# Editing a nanobody against the RNA-binding protein YhbY

The target is the ribosome assembly RNA-binding protein YhbY, from Bacillota.

Target sequence: MLNSKQRAALKSIASRMDAIFQIGKGGINENMCAAIADALEARELIKISVLDNSSEDVKEAARDMAAITDSEVVAVIGRKIILYKQAEKAENRRISLEI

Starting nanobody, numbered sequentially along the chain: EVQLVESGGGLVQPGGSLRLSCAASGRIFRFLPLAWYRQAPGKGRELVAGISSSGDTKYADSVKGRFTISRDNAKNTLYLQMNSLRPEDTAVYYCAALPRKAWSLIERVPENSGYWGQGTLVTVSS

All structures and outcomes here come from computed predictions, not measurements.

## Isoleucine 28 to methionine, serine 53 to asparagine

Q: Which binds more strongly, the starting binder or its mutant with isoleucine 28 to methionine and serine 53 to asparagine?

A: The starting binder, by a wide predicted margin. Its Ile28, in CDR1, rests against target Asp64, Ala67 and Ile68, while its Ser53, in CDR2, hydrogen-bonds to target Glu30. The mutant cannot be placed reliably, and neither edit can be blamed alone.

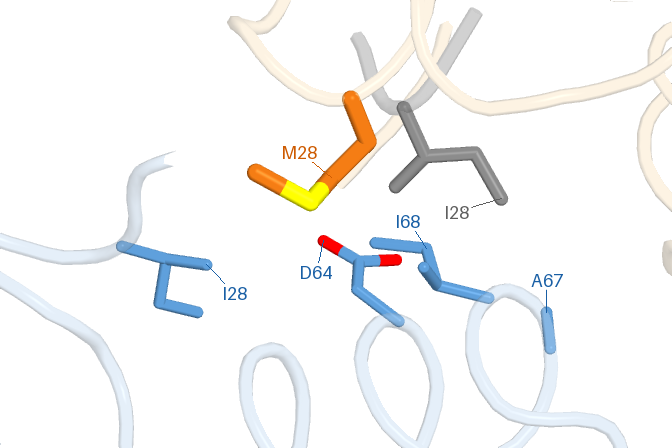
Binder isoleucine 28 to methionine, with the old side chain gray, the new one orange, and target Ile28, Asp64, Ala67 and Ile68 blue. Only one of the repeated predictions is pictured each time, with dashes for its possible hydrogen bonds; the text follows the consensus of the predictions, so the two can differ.

## Leucine 32 to glutamine

Q: Does leucine 32 to glutamine damage binding or not?

A: It does; predicted binding suffers badly. Binder Leu32, in CDR1, touches target Ile68, and glutamine leaves no convincing bound arrangement. A polar amide probably suits that hydrophobic neighbor poorly.

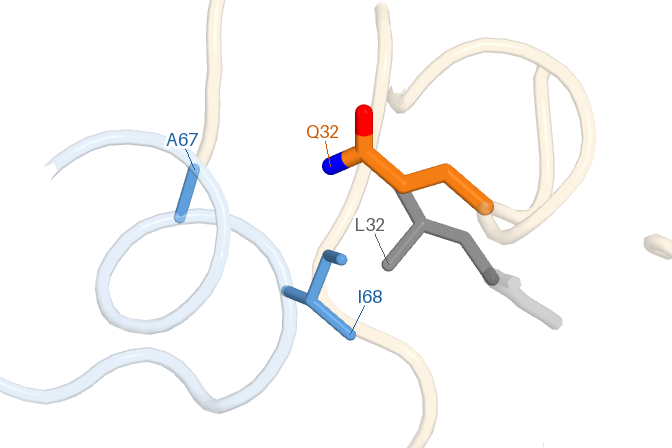
Binder leucine 32 to glutamine, beside target Ala67 and Ile68.

## Serine 113 to lysine

Q: Weaker or stronger: the binder with serine 113 to lysine?

A: Stronger, as modelled. Binder Ser113, in CDR3, has no steady contact, whereas lysine reaches Asp70 in a target loop and forms a salt bridge. Its length and positive charge likely explain the gain. This mutant becomes the running best.

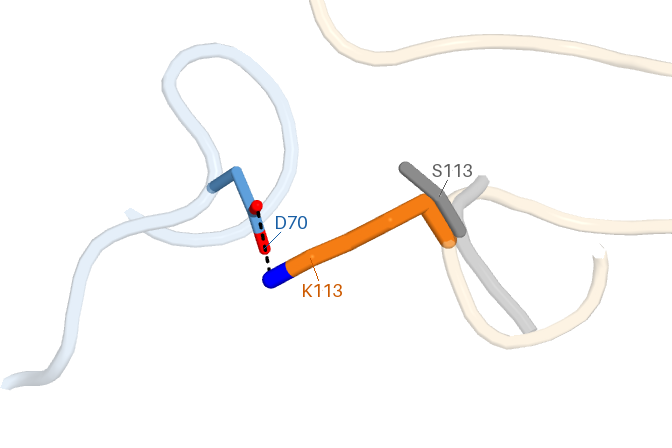
Binder serine 113 to lysine, beside target Asp70.

## Phenylalanine 31 to tyrosine

Q: Which way does predicted affinity move with phenylalanine 31 to tyrosine?

A: Sharply downward. Binder Phe31, in CDR1, nestles among target Ile28, Asn29, Glu30, Cys33 and Ile68. The mutant has no dependable pose, perhaps because this partly hydrophobic site accommodates an added hydroxyl poorly.

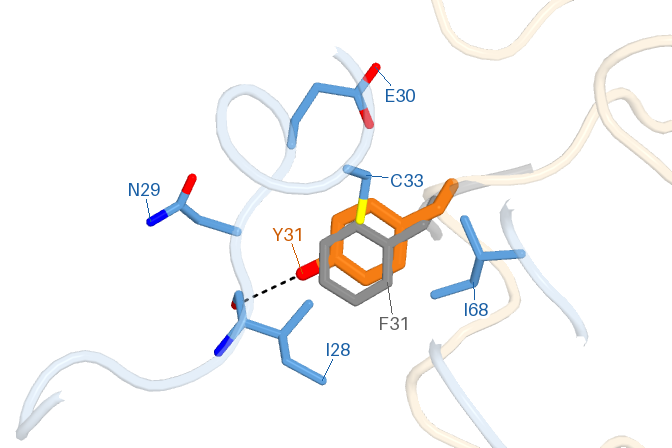
Binder phenylalanine 31 to tyrosine, among target Ile28, Asn29, Glu30, Cys33 and Ile68.

## Arginine 100 to proline

Q: Is arginine 100 to proline better, worse or the same as the running best?

A: Far worse, by prediction. Binder Arg100, in CDR3, pairs with target Glu30, lies against Cys33, Ala34 and Ile68, and shares a backbone hydrogen bond with Ile68. The mutant's placement is uncertain; proline's rigid ring and missing amide hydrogen may disturb this backbone fit.

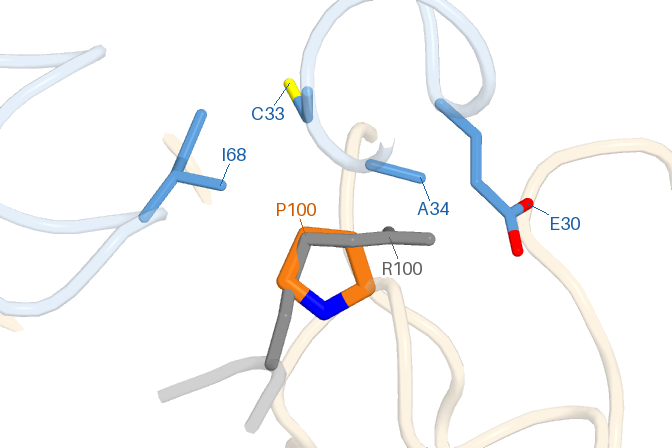
Binder arginine 100 to proline, near target Glu30, Cys33, Ala34 and Ile68.

## Serine 53 to arginine

Q: How does serine 53 to arginine rank against the running best?

A: The running best is predicted to bind much more strongly. Binder Ser53 hydrogen-bonds to target Glu30. Arginine offers a complementary charge, yet gives no credible pose, possibly because it is too bulky here.

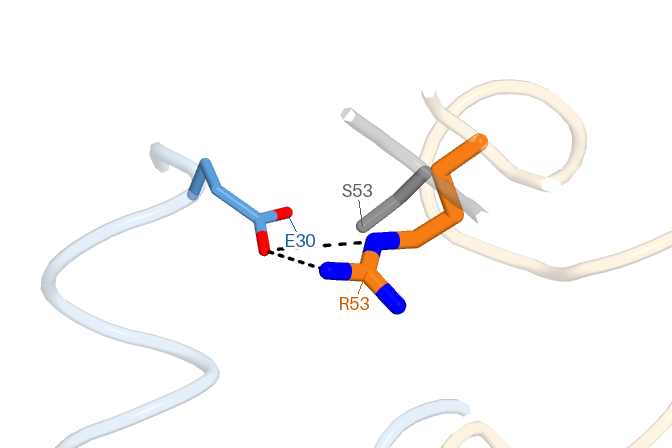
Binder serine 53 to arginine, beside target Glu30.

## Phenylalanine 31 to lysine

Q: Does phenylalanine 31 to lysine harm binding or not?

A: It does, severely, in the prediction. The binder gives up the ring that meets target Ile28, Cys33 and Ile68, and no reliable complex emerges. Burying a charge among those residues is probably costly.

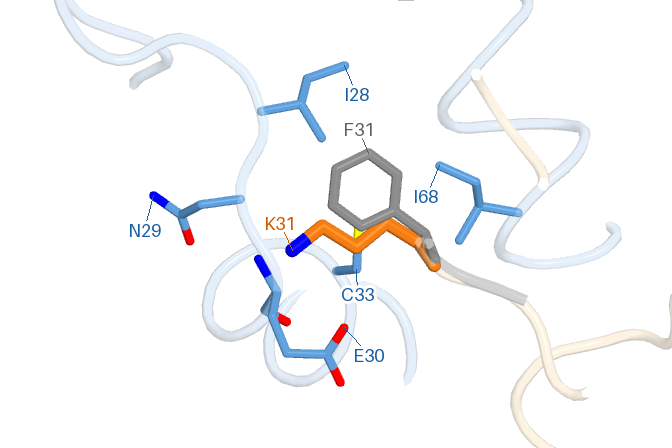
Binder phenylalanine 31 to lysine, laid onto the earlier pose near target Ile28, Cys33 and Ile68.

## Arginine 27 to lysine, phenylalanine 31 to glycine

Q: Weaker or stronger: the binder with arginine 27 to lysine and phenylalanine 31 to glycine?

A: Much weaker, as computed. Binder Arg27, in CDR1, forms salt bridges with target Glu56 and Asp64. Lysine keeps the charge with less reach, while glycine removes the binder's Phe31 ring entirely. Either could explain why the mutant finds no clear placement.

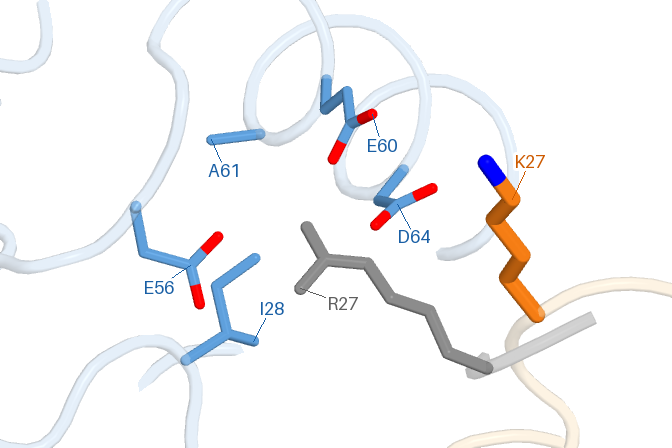
Binder arginine 27 to lysine, laid onto the earlier pose near target Glu56, Glu60 and Asp64.

## Proline 99 to valine

Q: Where does expected affinity go with proline 99 to valine?

A: Steeply downward. Binder Pro99, in CDR3, sits against target Asp70, and valine leaves the bound arrangement unresolved. Proline may hold this loop in a useful shape.

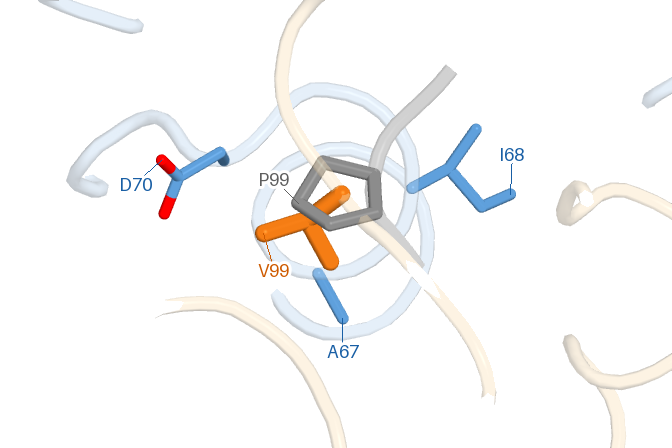
Binder proline 99 to valine, laid onto the earlier pose near target Ala67, Ile68 and Asp70.

## Arginine 100 to leucine

Q: Is arginine 100 to leucine better, worse or the same for binding?

A: Better, as predicted. Binder Leu100 still touches target Cys33 and Ile68 and keeps the backbone hydrogen bond. The contact with target Ala34 goes, and target Glu30 loses both this salt bridge and its hydrogen bond to binder Ser53. A compact hydrophobic fit seems to outweigh those losses. Leu100 joins Lys113 in the running best.

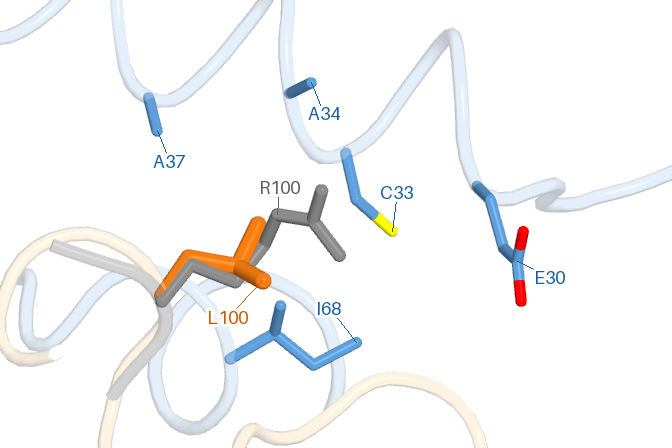
Binder arginine 100 to leucine, near target Glu30, Cys33, Ala34, Ala37 and Ile68.

## Leucine 32 to isoleucine, lysine 113 to serine

Q: Which binds more strongly, the running best or the mutant with leucine 32 to isoleucine and lysine 113 to serine?

A: The running best, according to the prediction. Binder Ile32 still meets target Ile68, but Ser113 gives up the salt bridge to target Asp70. Undoing that earlier gain probably contributes, though isoleucine's share is unknown.

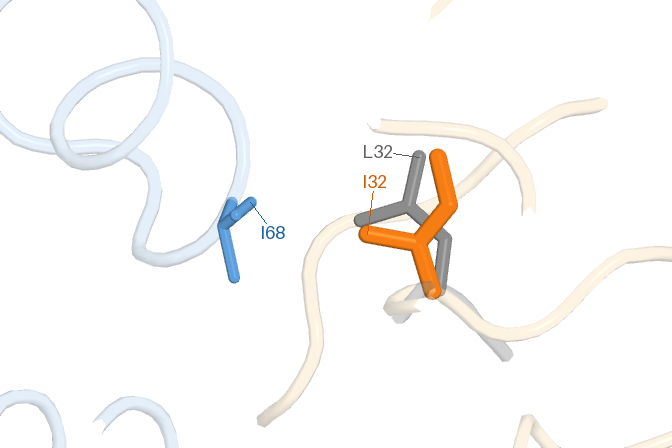
Binder leucine 32 to isoleucine, beside target Ile68.

## Isoleucine 28 to glycine, leucine 32 to isoleucine

Q: Do isoleucine 28 to glycine and leucine 32 to isoleucine together damage binding or not?

A: They do; modelled binding suffers greatly. Binder Gly28 only grazes target Asp64 and Ile68, while binder Ile32 stays against Ile68. The pose shifts: binder Arg27 leaves target Glu56 and Glu60 for the like-charged Arg63, binder Arg30 pairs with Glu56 instead, and binder Phe31 loses target Asn29. Lost bulk at position 28 may permit the slide, but neither edit is isolated.

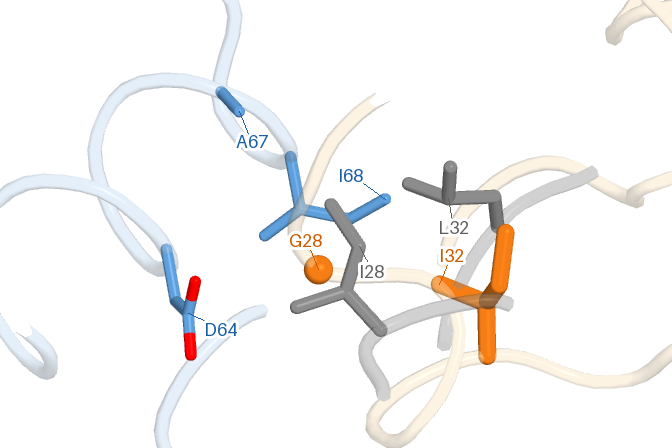
Binder isoleucine 28 to glycine and leucine 32 to isoleucine, near target Asp64, Ala67 and Ile68.

## Proline 99 to lysine

Q: Weaker or stronger: the binder with proline 99 to lysine?

A: Far weaker, as modelled. Binder Lys99 keeps proline's contact with target Asp70 and adds a salt bridge, but binder Lys113 no longer rests against that aspartate. The new charge pair may not repay a disturbed loop.

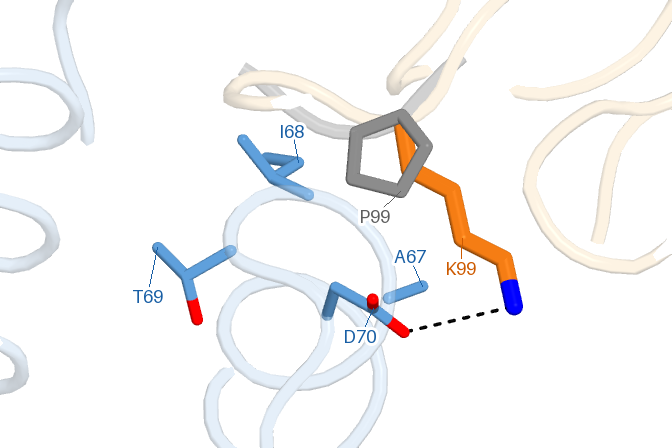
Binder proline 99 to lysine, near target Ala67, Ile68, Thr69 and Asp70.

## Leucine 32 to phenylalanine, leucine 105 to tyrosine

Q: Which way does computed affinity move with leucine 32 to phenylalanine and leucine 105 to tyrosine?

A: Upward. Binder Phe32 covers target Ala67 as well as Ile68, while binder position 105, in CDR3, has no steady contact before or after. Broader hydrophobic packing is a plausible reason, although the edits are not tested separately. Both enter the running best.

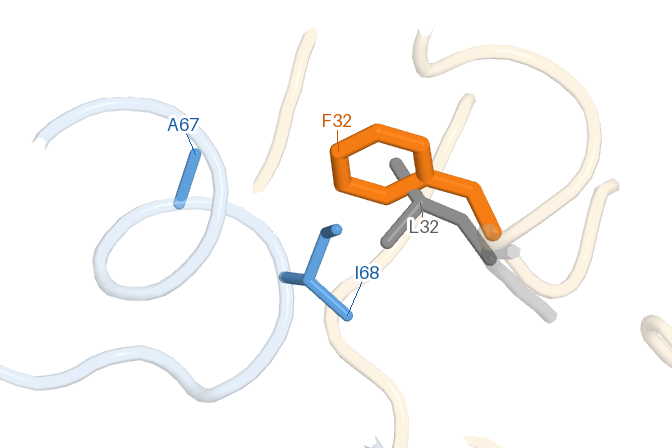
Binder leucine 32 to phenylalanine, beside target Ala67 and Ile68.

## Leucine 100 to proline

Q: Is leucine 100 to proline better, worse or the same as the running best?

A: Far worse, by prediction. Binder Pro100 still touches target Ile68 but loses target Cys33 and the backbone hydrogen bond, consistent with proline's inability to donate one. Binder Lys113 also loses its close fit against target Asp70.

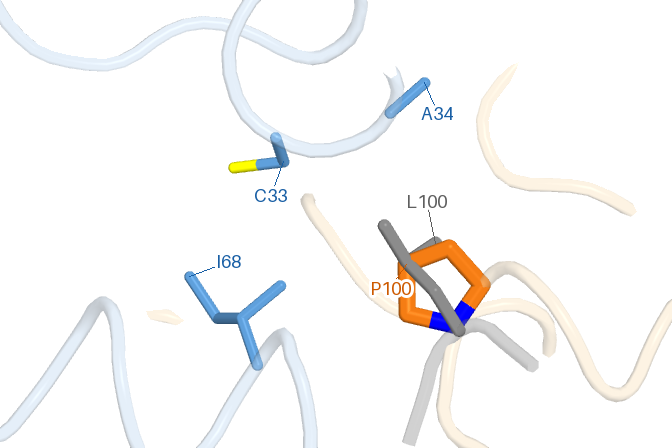
Binder leucine 100 to proline, near target Cys33, Ala34 and Ile68.

## Arginine 27 to lysine, phenylalanine 31 to tyrosine

Q: How does the mutant with arginine 27 to lysine and phenylalanine 31 to tyrosine rank against the running best?

A: The running best is expected to bind more strongly. Its Arg27 forms salt bridges with target Glu56, Glu60 and Asp64, whereas lysine merely brushes Ser55 and Glu56. Binder Tyr31 keeps target Asn29 and Glu30 but loses Ile28, Cys33 and Ile68. Binder Ser53 regains its hydrogen bond to target Glu30, apparently too little to compensate. Both edits may contribute.

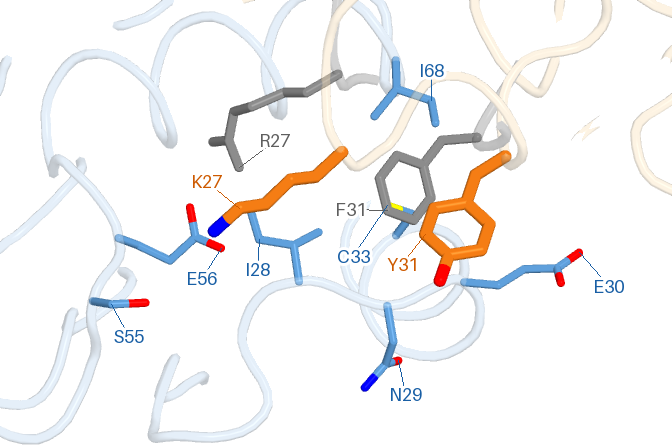
Binder phenylalanine 31 to tyrosine and arginine 27 to lysine, near target Asn29, Glu30, Ser55 and Glu56.

## Leucine 100 to phenylalanine

Q: Does leucine 100 to phenylalanine impair binding or not?

A: It does; predicted binding declines. Binder Phe100 keeps leucine's contacts and adds target Ala34, and binder Ser53 again bonds to target Glu30. However, binder Lys113 stops lying against target Asp70, suggesting that the larger ring nudges CDR3 out of place.

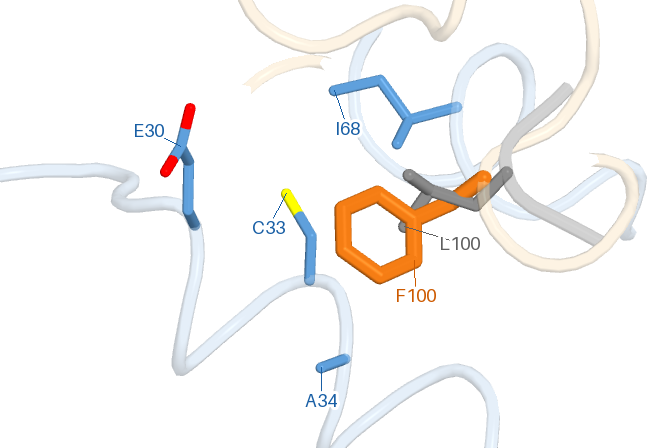
Binder leucine 100 to phenylalanine, near target Glu30, Cys33, Ala34 and Ile68.

## Proline 99 to glutamine

Q: Weaker or stronger: the binder with proline 99 to glutamine?

A: Much weaker, as computed. Binder Gln99 stays against target Asp70 and adds a hydrogen bond to target Lys85, but binder Lys113 loses its packing against Asp70. With valine and lysine also faring poorly, proline's backbone constraint is probably what matters.

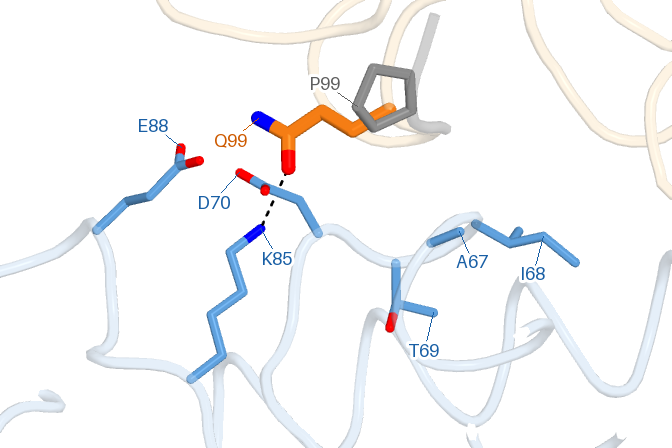
Binder proline 99 to glutamine, near target Ile68, Asp70 and Lys85.

## What this target wants from a binder

The overall best carries leucine 32 to phenylalanine, arginine 100 to leucine, leucine 105 to tyrosine and serine 113 to lysine. Its predicted binding ranks far above the start, with moderate confidence in the modelled interface.

Final sequence: EVQLVESGGGLVQPGGSLRLSCAASGRIFRFFPLAWYRQAPGKGRELVAGISSSGDTKYADSVKGRFTISRDNAKNTLYLQMNSLRPEDTAVYYCAALPLKAWSYIERVPENKGYWGQGTLVTVSS

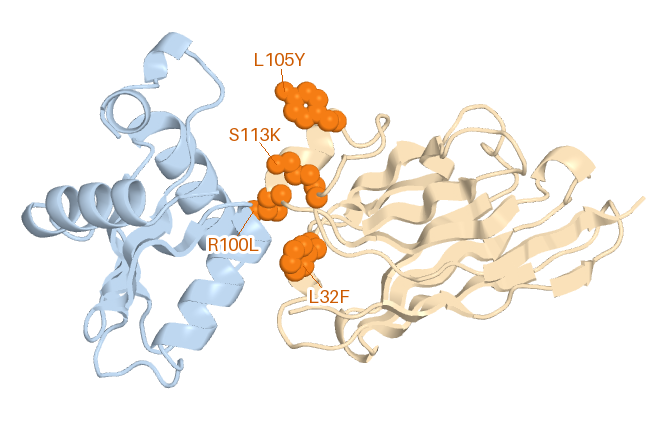
The final complex, with the target pale blue, the binder pale orange and side chains that differ from the start as orange spheres.

The predictions favor a hydrophobic center on the target helices bearing Cys33, Ala67 and Ile68. Binder Ile28, Phe31, Phe32 and Leu100 supply it, though the case for Ile28 and Phe32 rests on paired edits. Position 100 does best with a medium-sized nonpolar side chain and a backbone free to hydrogen-bond to target Ile68.

Around that center, they favor positive charges facing the target's acidic residues: binder Arg27 toward Glu56, Glu60 and Asp64, and binder Lys113 toward Asp70, alongside binder Pro99. Binder Arg30 and Lys101 also pair with target Glu30 and Asp38, respectively, and binder Tyr115 touches target Ala67, but no mutant tests these.

On the binder, the predictions disfavor tyrosine or lysine at 31, glutamine at 32, arginine at 53, replacing Pro99, and proline or phenylalanine at 100. They favor preserving the central packing and the fit of CDR3 over adding a contact at their expense.